Mutating a nanobody against a Lachnospiraceae Fe2+/Zn2+ uptake regulation protein

A glutamate on an exposed strand was the most distinctive residue of this site, with all three binding loops of the starting nanobody gathered around it. The target was the Fe2+/Zn2+ uptake regulation protein from Lachnospiraceae, possibly just one domain of it. The structures were computer models, and every effect on binding was predicted from them rather than measured.

Target sequence: MSQEQVLKLLQDNGKRITQQRKILVDVILNGQWECCKEIYYEAAKRDLSIGMATVYRMMTTLEEIGVIERRCVFCIKENRDCIPK

Starting nanobody: QVQLQESGGGLVMTGGSLRLSCAVSGRTFSISFIAWFRQAPGKEREFVSGMSWNRDRTYSADSVKDRFTISRDKTKNTVYLQMNSLKPEDTAVYYCAADGPGRYVIIFRPESYGYWGQGTQVTVSS

Modelled complex:
């Protein structure tokens, strides 16, 4: 599934396709992430106005529409920031 | 370690049905998501259907969602793919895949999955 297909799914689920959403989808699909903060840091390199709340909302939306799934075995706690290892 | 073994592939006529099985062994407590992928000659691996291990959620590619059903036998650690109304376009090697690196799986991306079976051939003839 490509970035374009994910954006179409977002539109089909009532989401307007903004430049920030295009950037976030591209970032999310082109990496492997431990937490939303990693996604935020990469997205902010492209658009400093993208905040953590925007990232959390996108991840929640992508999970709801079936693009991503959270792995329970790695979910020791709810983590909005990365925990140093 | 997690080990996956597919079975149930074979030759079937257009319009026919097959049921694929994926037997899961090893550290099954570490599995959170499992999926079927397929690869036709000269094409990239593509997502077919997947399911949460511990939640009651299933996902299917649009091309198969009305014909293929993924299910699980909780007592046998086995995942099934029921394939109905088969078409020649469904001809491929079918792979079972589970878990990968990171806290999120991008359901349709093979790179999100860390464990793979050897594959089972499905051939749909005219």
């Amino acid at each position: 599934m490509s970035q374009e297909q994910v954006l179409k799914l977002l539109q089909d689920n009532g989401k307007r396709i903004t430049q920030q959403r295009k950037i976030l989808v591209d970032v999310i699909l082109n990496g492997q992430w431990e937490c939303c903060k990693e996604i935020y840091y990469e997205a902010a390199k492209r658009d400093l106005s993208i905040g953590m709340a925007t990232v959390y909302r996108m991840m929640t939306t992508l999970e709801e529409i079936g693009v991503i799934e959270r792995r329970c075995v790695f979910c020791i706690k709810e983590n909005r920031d990365c925990i140093p290892k | 370690q997690v080990q996956l073994q597919e079975s149930g592939g074979g030759l079937v006529m257009t319009g026919g049905s097959l049921r694929l099985s994926c037997a899961v062994s090893g550290r099954t407590f570490s599995i959170s998501f499992i999926a079927w992928f397929r690869q036709a000659p000269g094409k990239e691996r593509e997502f077919v259907s997947g399911m949460s291990w511990n939640r009651d959620r299933t996902y299917s590619a649009d091309s198969v969602k009305d014909r293929f059903t993924i299910s699980r036998d909780k007592t046998k650690n086995t995942v099934y793919l029921q394939m109905n109304s088969l078409k020649p376009e469904d001809t491929a090697v079918y792979y079972c895949a589970a878990d990968g690196p990171g806290r999120y799986v991008i359901i349709f991306r093979p790179e999100s999955y860390g464990y793979w079976g050897q594959g089972t051939q499905v051939t749909v003839s005219s």

Numbering runs straight along each chain, without an antibody scheme. That glutamate was the target's E69. The nanobody's CDR3 paired backbone to backbone with the stretch from V67 to R71, while CDR2 faced E63, E64 and E69. Each mutant was made from the best design so far, which I call the template, and compared with it. Mutated residues are always the nanobody's.

The first mutant was Y104→T in CDR3, where the tyrosine had rested against the target's M59, I68 and R70 and hydrogen-bonded to R70. Predicted affinity turned out lower. The model could not place the mutant reliably, so there were no new contacts to read. Threonine was probably too short to span a surface the aromatic ring had covered.

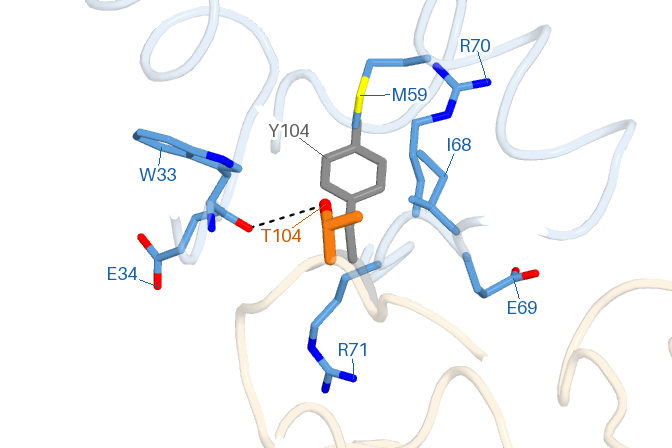
Y104→T near the target's M59, I68 and R70, with the old side chain in gray, the new one in orange and target residues in blue. Dashes in these pictures mark polar contacts in a single prediction; the text counts only contacts that most of the models share.

Next came S32→D/S52→R. The CDR1 serine had touched the target's R71, and the CDR2 serine had hydrogen-bonded to E69. Modeling suggested that the nanobody lost affinity, and no dependable pose emerged. Each new charge was opposite to its target neighbor's, but that helps only if the side chain fits. Arginine may have crowded the space around E69, though neither mutation was tried alone.

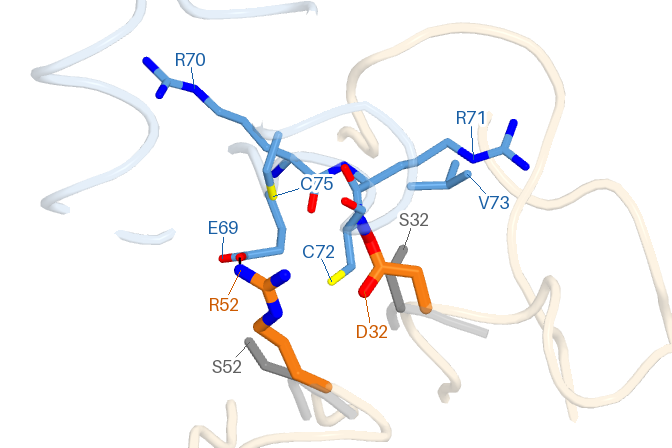
S32→D/S52→R beside the target's E69, R70, R71 and C72.

R103→E reversed a charge in CDR3. The arginine had formed a salt bridge and other contacts with the target's E34, and its backbone had paired with W33 and R71. Predicted affinity stayed about level with the template's. The glutamate kept the R71 pairing, paired with E34 in place of W33, touched C35 and hydrogen-bonded to the backbone of C36. These substitutes may have made up for the lost salt bridge. The template was kept.

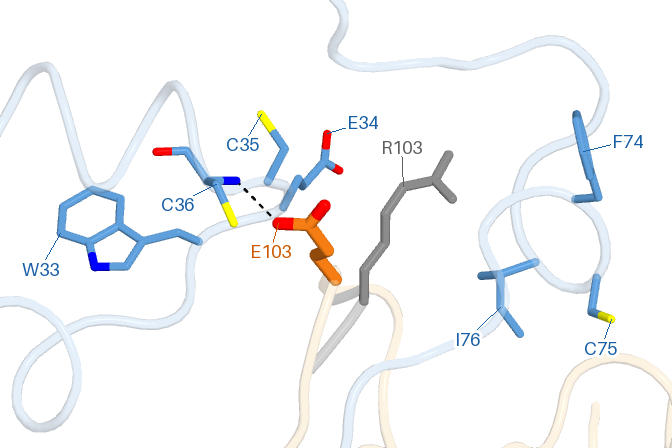
R103→E with the target's W33, E34, C35 and C36.

G102→Y/R103→E combined that reversal with a mutation of the adjacent glycine, whose backbone had hydrogen-bonded to the target's R71. What the pair did, basically, was leave predicted binding as it was. The tyrosine lay against Q32 and E34 and preserved the R71 bond, while the nanobody's P101 lost its own bond to R71. Since R103→E alone had also been neutral, there appeared to be room for a ring at 102 but no net reward.

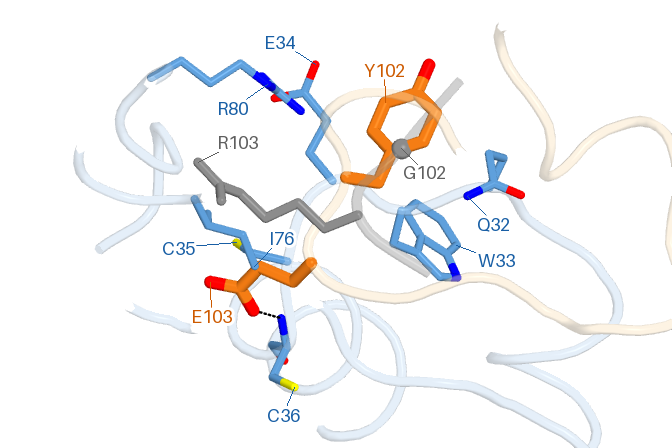
G102→Y/R103→E near the target's Q32, W33, E34 and C35.

R55→K altered a CDR2 arginine that had formed salt bridges with the target's E63 and E69. This variant's computed affinity was similar to the template's. Lysine held on to E69 but not E63, and CDR3 contacts shifted a little. A positive charge near E69 seemed to be enough, but with no gain the mutation was not carried forward.

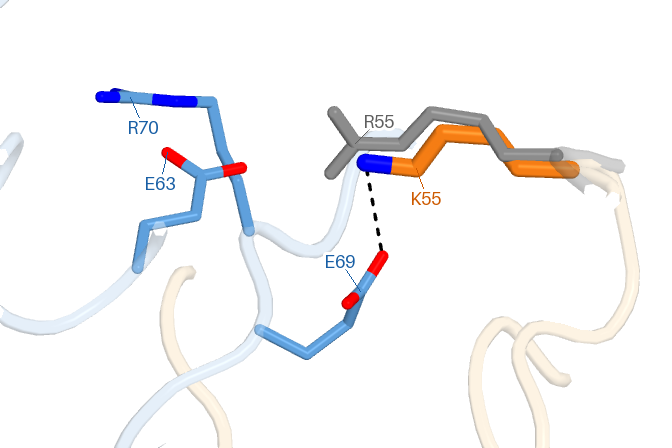
R55→K facing the target's E63 and E69.

Y104→S returned to the tyrosine lying on the target's M59, I68 and R70. Predicted affinity came out far lower, and the model found no convincing docking. Serine has a hydroxyl too, but holds it close to the backbone and offers almost no nonpolar surface. As with threonine, the likely problem was the loss of the ring's reach and bulk.

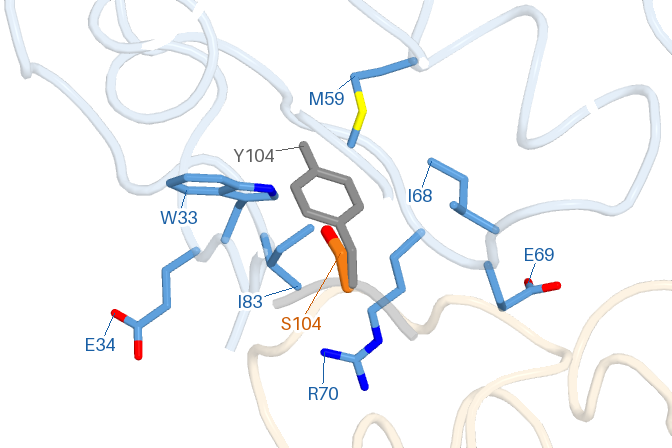
Y104→S with the target's W33, M59, I68 and R70.

R109→K changed a CDR3 arginine that had hydrogen-bonded to the backbone of the target's L29. Modeling indicated that the nanobody gained affinity. Lysine made the same bond, and the nanobody's Y104 picked up the target's C35, while P101 and S112 lost their bonds to R71 and V105 stopped leaning on E69. The slimmer side chain may have let the loop settle differently, but the contacts did not clearly explain the gain. This mutant became the template.

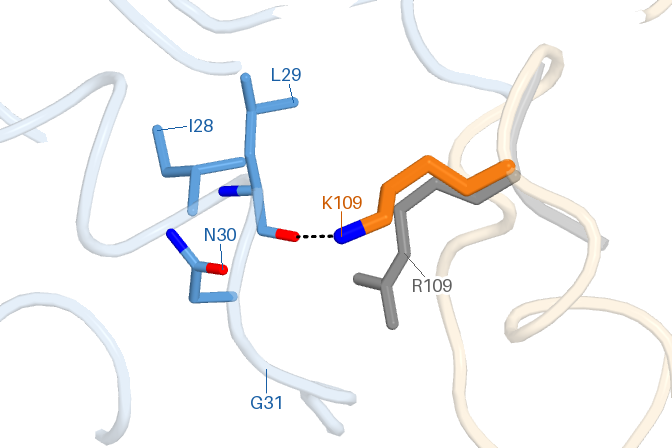
R109→K beside the target's I28, L29, N30 and G31.

I106→L was tried in CDR3, where the isoleucine had sat against the target's L29. Predicted affinity diminished versus the template. Leucine actually touched more of the target, adding I28 and I68, so the contacts did not account for the drop. Touching more neighbors did not guarantee a better fit.

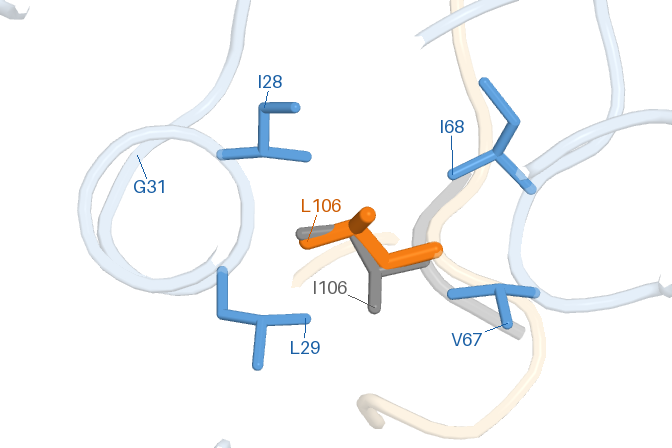
I106→L among the target's I28, L29 and I68.

R57→L replaced a CDR2 arginine that had hydrogen-bonded to the backbone of the target's E63 and E64. Its effect in the model was to reduce binding. Leucine made no lasting contact with the target. Backbone carbonyls near a helix end are good partners for a long, positive hydrogen-bond donor, and leucine presumably left them unsatisfied.

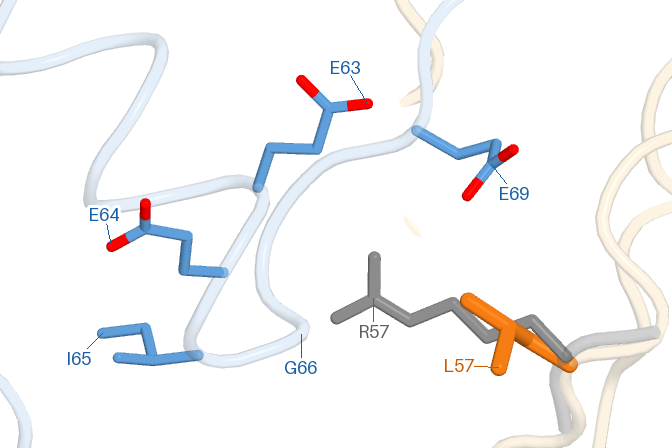
R57→L opposite the target's E63, E64 and G66.

In R55→K/Y104→D, the arginine had bridged the target's E63 and E69, and the tyrosine in this template had covered W33, C35, M59 and R70. The variant's predicted affinity was far below the template's, with no trustworthy pose. R55→K had been neutral in the starting design, so the aspartate was the likelier cause. It removed the ring and put a charge against a largely nonpolar patch, which the nearby R70 apparently could not offset.

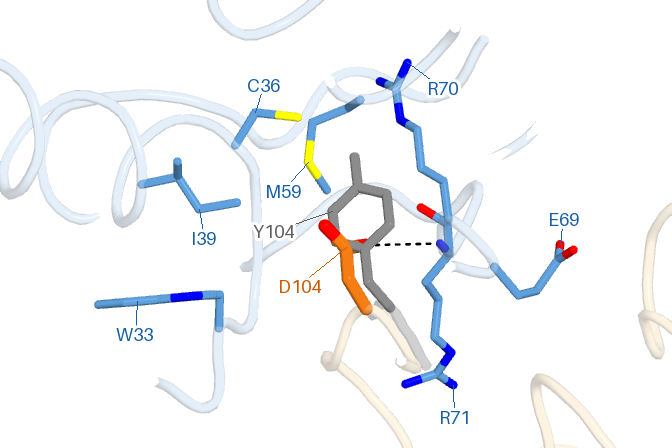
Y104→D near the target's W33, I39, M59 and R70.

F108→G removed a CDR3 ring that had nestled against the target's M1, V6, L29 and V67. Computed affinity turned out lower. Glycine formed a backbone hydrogen bond with M1 and the nanobody's K109 came to rest on L29, but the ring's packing was gone, as was the salt bridge from R55 to E63. One backbone bond was probably a poor trade for covering a hydrophobic patch.

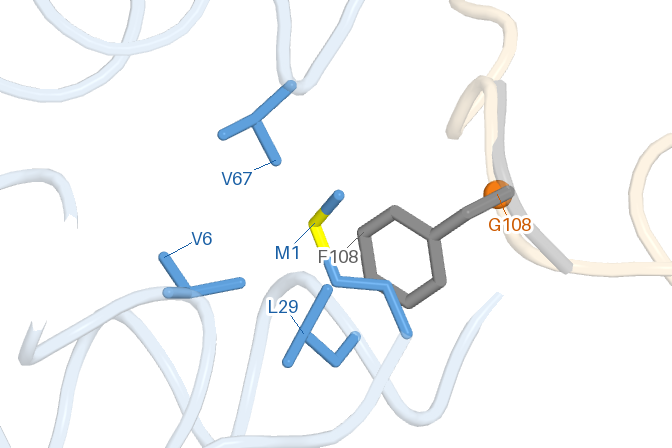
F108→G with the target's M1, V6, L29 and V67.

F33→R changed the CDR1 phenylalanine that had leaned on the target's E69. Modeling suggested a loss of affinity. The arginine did form a salt bridge with E69, but the nanobody's R55 lost its own bridge and Y59 lost its hydrogen bond to that glutamate. The newcomer seemed to compete for a carboxylate that was already well served.

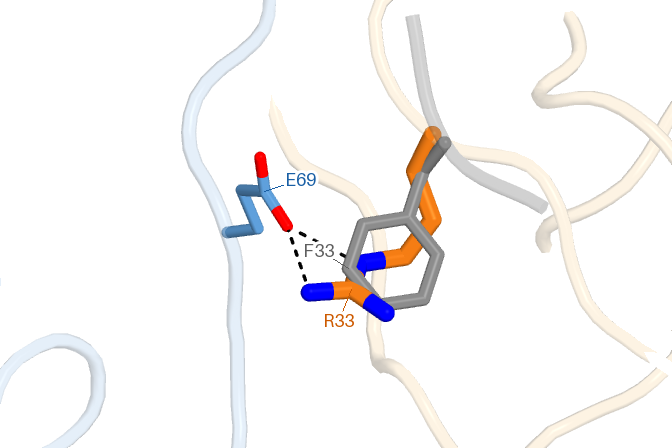
F33→R next to the target's E69.

R103→Y/V105→E altered both neighbors of the CDR3 tyrosine. The arginine had paired with the backbone of the target's W33 and R71 and contacted E34 and C75, while the valine had paired with the backbone of E69. Predicted affinity fell far below the template's, and the complex could not be modeled with confidence. A glutamate at 105 might have repelled E69 and disturbed the strand pairing, but its effect could not be separated from the new tyrosine's.

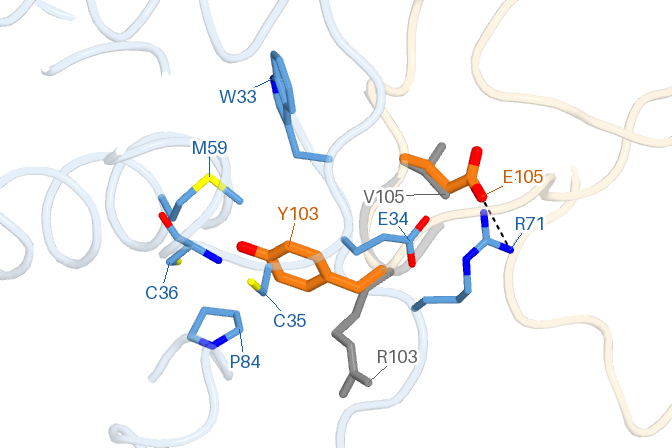
R103→Y/V105→E near the target's W33, E34, C35 and R71.

G102→K put a long side chain on a glycine that, in this template, only grazed the target's W33, E34 and R71. What it did was boost predicted binding by a large margin. The lysine lay along Q32 and W33. Around it, the nanobody's P101 regained its bond to R71, R103 added a backbone bond to E34, and Y104 paired with the backbone of W33. The flexible chain probably filled a gap and helped seat the loop, and its charge may have suited the nearby E34, although no salt bridge appeared. Bulk alone seemed insufficient, since tyrosine had brought no gain alongside R103→E. This mutant became the template.

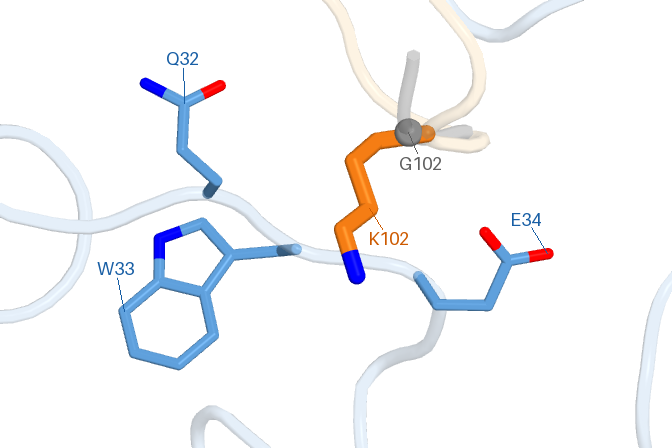
G102→K alongside the target's Q32, W33 and E34.

D99→N/V105→I changed a CDR3 aspartate that had formed a salt bridge with the target's R71, plus the valine paired with the backbone of E69. This variant's predicted affinity was higher than the template's. Asparagine only brushed R71, while isoleucine kept the pairing and added side-chain contact with E69. The nanobody's K102 gained a backbone bond to R71 as G100 lost one, and R57 let go of E64. Isoleucine suits a strand and may have fitted more snugly, but neither mutation could be credited alone. Both went into the template.

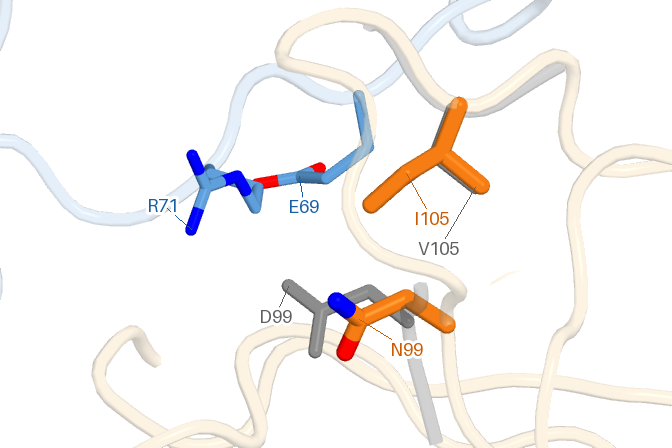
D99→N/V105→I with the target's E69 and R71.

I106→L was then tried on this newer template, where the isoleucine still rested on the target's L29. Predicted affinity came out essentially unchanged. Leucine again reached I28 and I68 as well, while the nanobody's F108 lost touch with V6. The swap had been unfavorable earlier, so its effect seemed to depend on the rest of the loop, and the wider contact paid off in neither case. Isoleucine stayed.

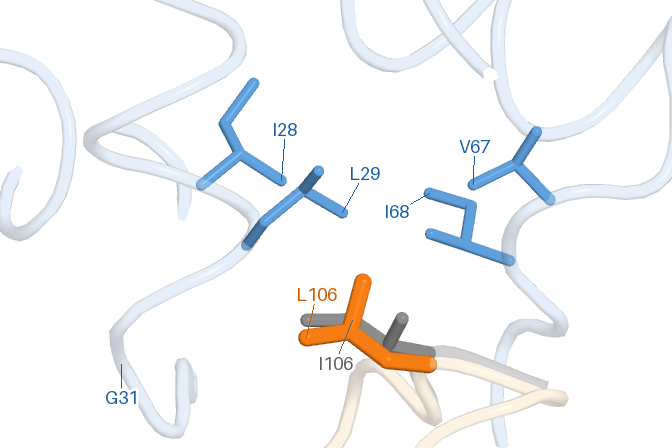
I106→L in the newer template, near the target's I28, L29, V67 and I68.

The best design overall carried D99→N/G102→K/V105→I/R109→K, all in CDR3. Its predicted binding was far better than the starting nanobody's, and its interface was modeled with confidence.

Final nanobody: QVQLQESGGGLVMTGGSLRLSCAVSGRTFSISFIAWFRQAPGKEREFVSGMSWNRDRTYSADSVKDRFTISRDKTKNTVYLQMNSLKPEDTAVYYCAANGPKRYIIIFKPESYGYWGQGTQVTVSS

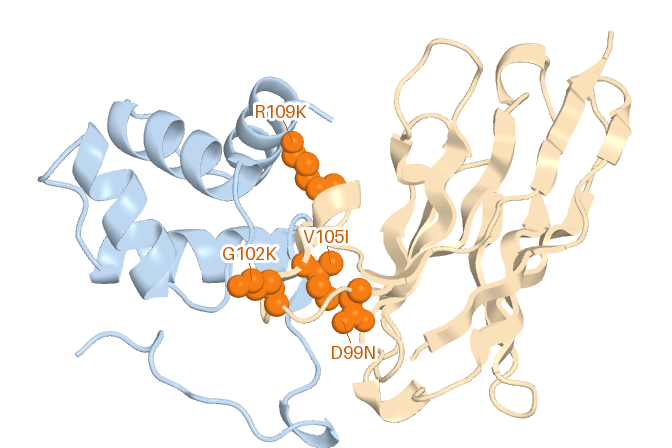
The whole final complex, with the target in pale blue, the nanobody in pale orange and the side chains that differ from the start as orange spheres.

Taken together, the predictions favored a CDR3 that paired with the target's backbone at V67, E69, R71 and W33 and covered the nonpolar patches alongside. That meant a large ring at nanobody position 104 over W33, M59 and I68, another at 108 over M1, V6 and L29, and isoleucine at 106 against L29. They favored lysine at 102 along Q32 and W33, lysine at 109 by L29, and isoleucine at 105 together with asparagine at 99. In CDR2 they favored a long hydrogen-bond donor at 57 for the E63 backbone, and accepted either arginine or lysine at 55. Position 103 tolerated a charge reversal. They disfavored shrinking 104 or 108, making 57 nonpolar, and adding charged residues around the already well-partnered E69.